# Designing a minibinder for CbpM

The target is the chaperone modulatory protein CbpM from Betaproteobacteria.

Target sequence: MRTPNQRHSHEEWEHTTEEVDLKIVQLAVMCNIRLLEPGVINRVLDNDTSLCHSDHQGAFEQLRGMVFLHYEIQKRLAGELGAADAAEVVARVRQHLLVRVGTQLGTPR

Starting binder: MEELRRELIRRFLRRARRRGIDERLARRVAERTWRGAEEYFLADNPGEPLSPRELERIRIFFMSLAFLWVQREARQRAAAR

In silico complex, binder last:
């Protein structure tokens, strides 16, 4: 029998998403990328390296990883709420990221 | 799958060592991270061979999450001093 209580809790994933979003803001500032501009998040996910200077390509890779992680975690959390809302879930996740990125742009440091 | 697990954990532990992170902590985080990746992987394609795209997704997921979680744990330990 597998250990049934080894799964990560919903609260753990929500807390992790908050940390992911903070890293997204920090990395976007480092790369000088305006994530709130339409289509830019998709370009990051599509590995459009023309978005940032060659000196920041390492940070760009990390940014892409964090945005990917945000989508995967949120998609999983939303799937646990109901499978019938899959398309609505993706739209909600994108909107949630846009709001969090906007909120975090004024963070000191 | 066991080979992928070993490779990802080994790679992460090497990077954690470069950052001066305690090896027992890094190993614990790597184990937790792999369970998360395995859960996602098994739910999507049980019994199916892994495509190169799926392998890349798992690598990105594992490395990004392990890095994030080990930094969180290190901050918590520093704050508790």
């Amino acid at each position: 029998m597998r250990t049934p209580n080894q799964r990560h809790s919903h609260e753990e994933w929500e807390h992790t998403t908050e940390e992911v979003d903070l890293k997204i803001v920090q990395l976007a500032v480092m790369c000088n990328i305006r994530l709130l501009e339409p289509g830019v998040i998709n370009r990051v996910l599509d590995n459009d390296t023309s978005l940032c200077h060659s000196d920041h390509q390492g940070a760009f890779e990390q940014l892409r990883g964090m945005v990917f992680l945000h989508y995967e975690i949120q998609k999983r959390l939303a799937g646990e709420l109901g499978a019938a809302d899959a398309a609505e879930v993706v739209a909600r996740v994108r909107q949630h990221l846009l709001v969090r990125v906007g909120t975090q742009l004024g963070t000191p440091r | 799958m066991e080979e992928l697990r070993r490779e990802l954990i080994r790679r992460f532990l090497r990077r954690a060592r470069r950052r001066g992170i305690d090896e027992r902590l890094a190993r614990r985080v790597a184990e937790r991270t792999w369970r998360g990746a395995e859960e996602y992987f098994l739910a999507d394609n049980p019994g199916e061979p892994l495509s190169p795209r799926e392998l890349e997704r798992i690598r990105i997921f594992f490395m990004s999450l392990a890095f994030l979680w080990v930094q969180r744990e290190a901050r918590q330990r520093a704050a508790a001093r």

Every structure and binding effect here is predicted by computation, with no experimental measurement involved.

## Charged contacts and the helix 3 face

We begin with R57->K + R72->M in the binder, which comes out far behind the starting design in the prediction. R57 formed a salt bridge with target E72, while R72 paired with target E12 and E19 and hydrogen-bonded to T16. Methionine can do neither job, a plausible cost, but the mutant has no reliable placement to inspect.

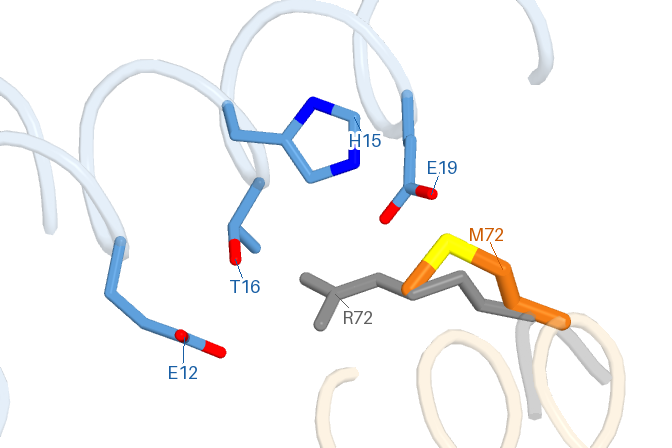
R72->M, overlaid on the earlier pose near target E12, H15, T16 and E19, with the old side chain gray, the new one orange and the target blue. Dashes in these pictures mark polar contacts in a single prediction; the text counts only contacts that most of the models share.

With E39->K + L65->A, the modelled interface deteriorates sharply, leaving no trustworthy pose. E39 paired with target R76, which lysine would be expected to repel. Alanine, meanwhile, offers much less surface than L65 presented to target W13 and L69.

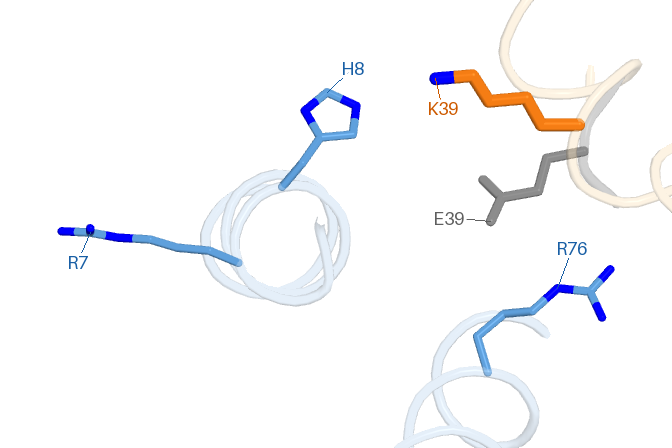
E39->K beside target R7, H8 and R76.

I60->L + Q71->E comes out ahead in the prediction and becomes the incumbent. Leucine keeps the contact with target F68 and also reaches G65. Where glutamine only grazed target K23, the negatively charged glutamate forms a salt bridge. Either gain could explain the result, and both substitutions carry forward.

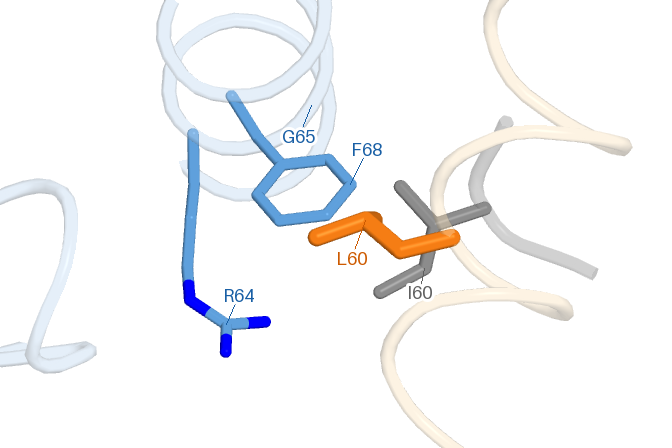
I60->L with target R64, G65 and F68.

## Around target E19 and L69

Next, L68->Q + E71->D falls far behind the incumbent, with no dependable modelled pose. L68 rested against target E19, and glutamine makes that position polar. Aspartate keeps the charge of E71 but may be too short to reach target K23.

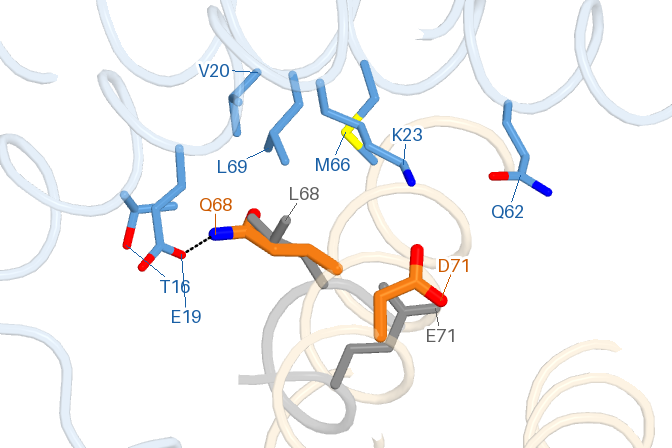
L68->Q + E71->D among target T16, E19, V20, K23, Q62, M66 and L69.

R35->S + L68->Y also brings a steep predicted decline. R35 had no persistent contact with the target, so suspicion falls on the bulky tyrosine replacing leucine beside target E19. Without a credible pose, that remains an inference.

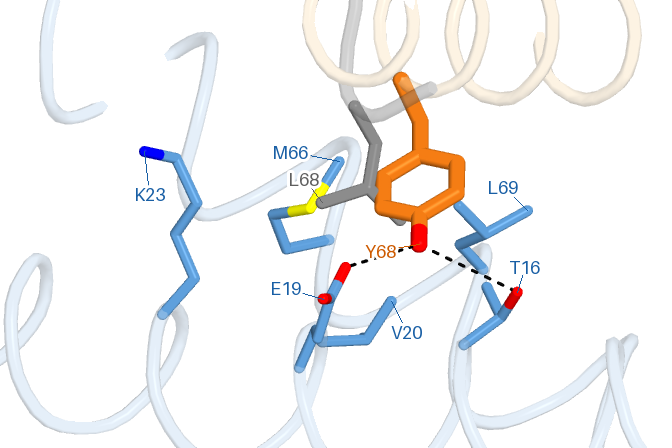
L68->Y with target T16, E19, V20, K23, M66 and L69.

For R35->F + F61->D, the modelled interface deteriorates badly, and the binder's placement is uncertain. F61 lay against target L69 and E72. Aspartate would remove that aromatic surface and bring a negative charge near a glutamate, a likelier problem than changing the unengaged R35.

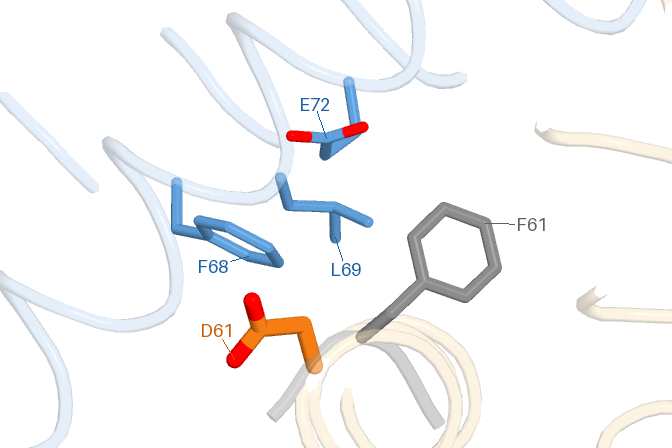
F61->D, overlaid on the earlier pose beside target F68, L69 and E72.

The mutant L60->E + R72->N lands far behind in the prediction, again without a convincing pose. Glutamate introduces charge where leucine covered target G65 and F68. Asparagine, short and neutral, cannot reproduce arginine's salt bridges to target E12 and E19.

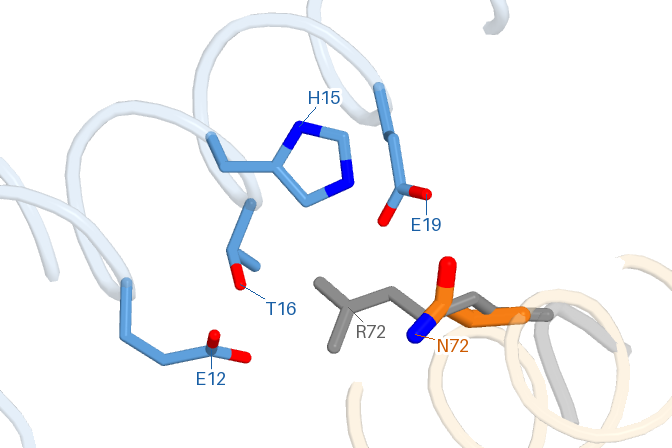
R72->N, overlaid on the earlier pose near target E12, H15, T16 and E19.

L65->F + L68->V makes the modelled interface deteriorate markedly. F65 still meets target W13 and L69, while V68 trades target E19 for V20 and M66, and binder S64 gains a hydrogen bond to the target backbone at G65. However, binder F61 loses target E72, W69 loses target W13, and R72 loses its bridge to target E12. Perhaps the larger ring unsettles its neighbours.

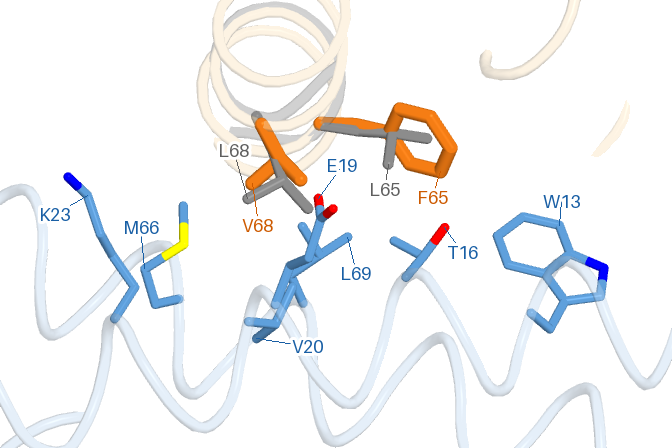
L65->F + L68->V among target W13, T16, E19, V20, K23, M66 and L69.

L60->K + F61->L trails the incumbent by a wide margin in the prediction. Lysine still touches target F68, but gives up G65 and sits near the like-charged R64. Leucine holds target L69 without reaching E72. Binder S64 also loses target G65, and R72 loses its bridge to target E12. Repulsion and thinner packing may both contribute.

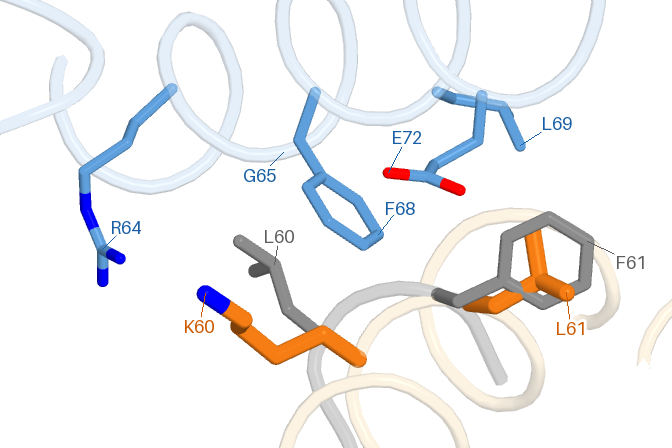
L60->K + F61->L with target R64, G65, F68, L69 and E72.

R19->H + L68->K comes out far behind, with no reliable predicted pose. Binder R19, on helix 1, had no lasting target contact. Lysine at 68 might seem a natural partner for target E19, but nearby V20 and M66 are nonpolar and may suit a charge poorly.

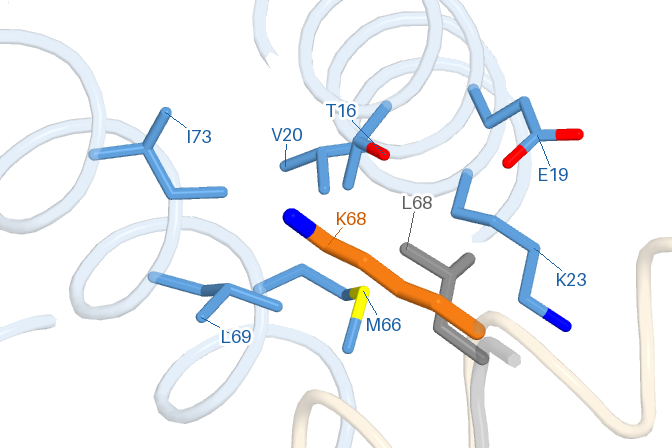
L68->K, overlaid on the earlier pose among target T16, E19, V20, K23, M66, L69 and I73.

Under R57->Y + L65->Y, the modelled interface deteriorates greatly. Y57 keeps target F68 but forfeits the salt bridge to E72, and Y65 keeps target L69 but loses W13. As with F65, binder S64 gains a backbone hydrogen bond while F61 and W69 lose target E72 and W13, respectively. That repetition suggests a ring at 65 fits poorly.

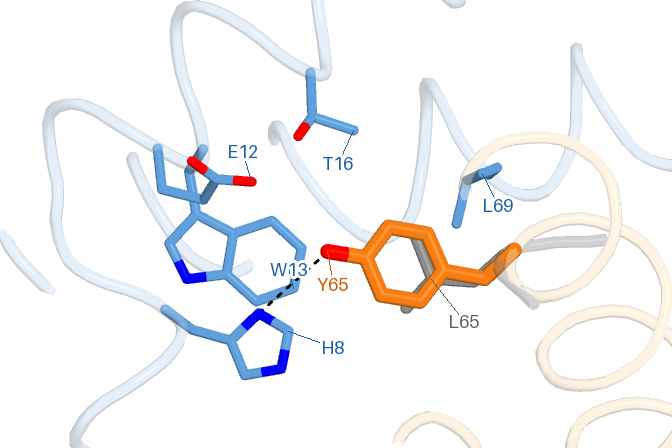
L65->Y with target H8, E12, W13, T16 and L69.

L60->E + S64->A finishes far behind in the prediction. E60 retains target F68 and gains a salt bridge to R64, and binder F61 picks up target W13. Yet both substituted positions lose target G65. Close packing over that glycine may matter more than an added charge pair.

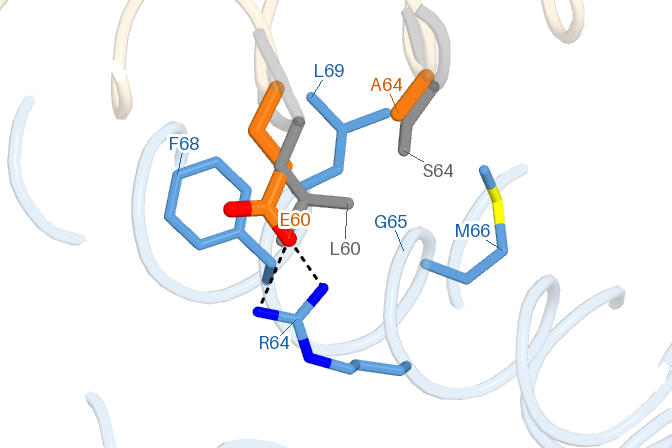
L60->E + S64->A beside target R64, G65, M66, F68 and L69.

## Target W13 and the neighbouring surface

With R32->K + G36->A, the modelled interface improves, giving a new incumbent that carries both substitutions. Lysine stays against target H8 but drops arginine's salt bridge to E12. Alanine reaches target W13, where glycine made no stable contact. Its methyl group may fill a gap, and alanine also generally favors a helix.

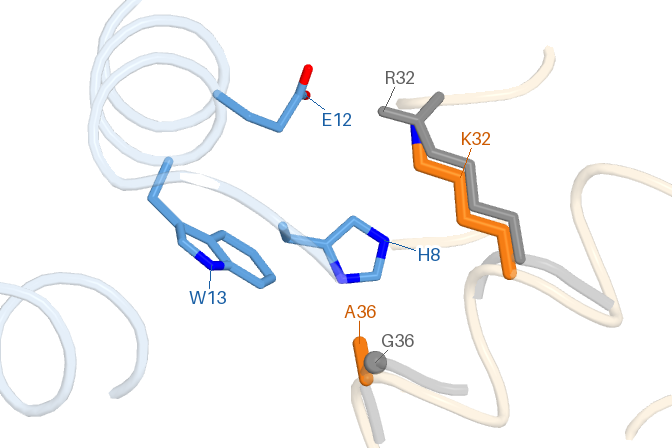
R32->K + G36->A with target H8, E12 and W13.

S64->E + R72->H drops far behind the incumbent in the prediction, and no pose can be trusted. The small serine sat against target G65 and L69, where glutamate may not fit. Histidine lacks the reach and dependable charge that arginine brought to target E12 and E19.

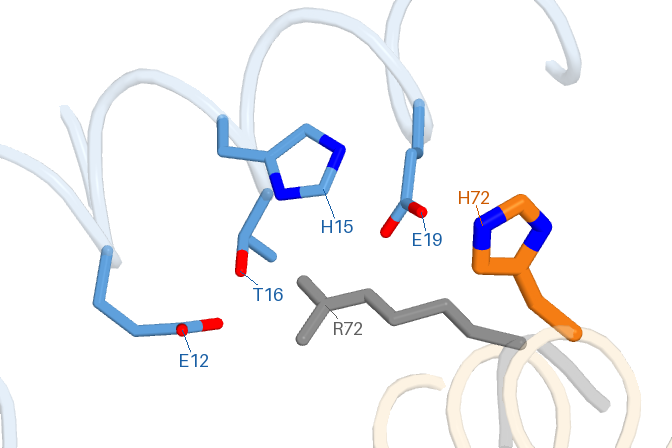
R72->H, overlaid on the earlier pose near target E12, H15, T16 and E19.

Y40->F + L68->V comes out ahead in the prediction, and both substitutions join the incumbent. Phenylalanine gives up the hydrogen bond to target E72, but still lies against E72 and R76 and adds W13 and I73. Valine keeps target E19 and adds V20 and M66. Binder F41 now touches target E72, and the E39 backbone hydrogen-bonds to target R76, although R72 loses its bridge to target E12. Broader nonpolar packing probably outweighs the losses. Valine's presence here also points toward F65 as the trouble in their earlier pairing.

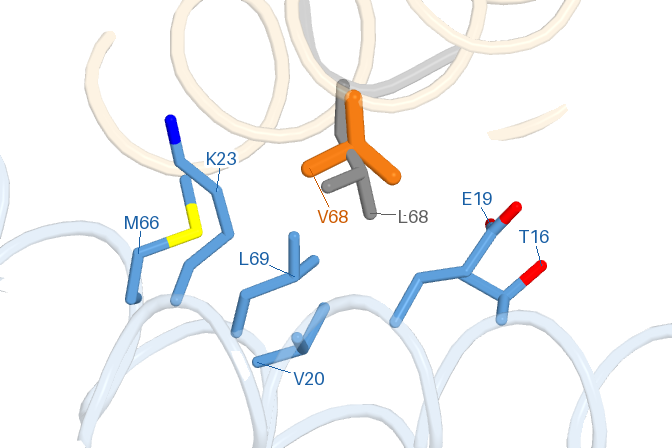
L68->V among target T16, E19, V20, K23, M66 and L69.

A36->G + F40->I comes out about level in the prediction, so the incumbent stays. Glycine only brushes target H8 and W13, and isoleucine keeps target W13 and R76 but loses E72 and I73. Binder E56 loses its bridge to target R64. New contacts, from binder K32 to target H8 and from E39 to target R7 and H8, may compensate.

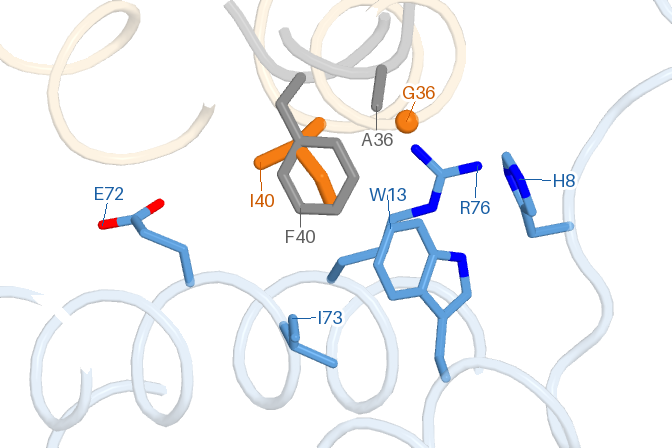
A36->G + F40->I with target H8, W13, E72, I73 and R76.

## The whole interface

The best design carries R32->K + G36->A + Y40->F + I60->L + L68->V + Q71->E. It comes out far ahead of the start in the prediction, with a confidently modelled interface.

Final binder: MEELRRELIRRFLRRARRRGIDERLARRVAEKTWRAAEEFFLADNPGEPLSPRELERIRLFFMSLAFVWVEREARQRAAAR

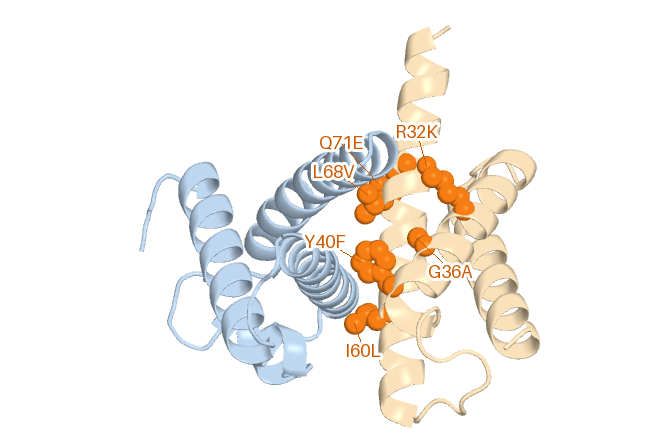
The final complex, with the target pale blue, the binder pale orange and side chains that differ from the start shown as orange spheres.

So what does CbpM want? Substitutions came in pairs, so individual preferences are inferences. The predictions favor a nonpolar core on helix 3: binder L60 over target G65 and F68, F61 against target L69 and E72, and L65 and W69 against target W13. They favor a small residue at 64 and a compact hydrophobic one at 68, facing target V20 and M66. On helix 2, A36 and F40 extend the cover of target W13, although glycine and isoleucine together do about as well.

Around that core, the predictions favor complementary charges: binder E39 with target R76, E56 with target R64, R57 with target E72, E71 with target K23, and R72 and R75 with target E19. They argue against charges at binder positions 60, 61, 64 and 68, rings at 65, polar or bulky residues at 68, and replacing R72.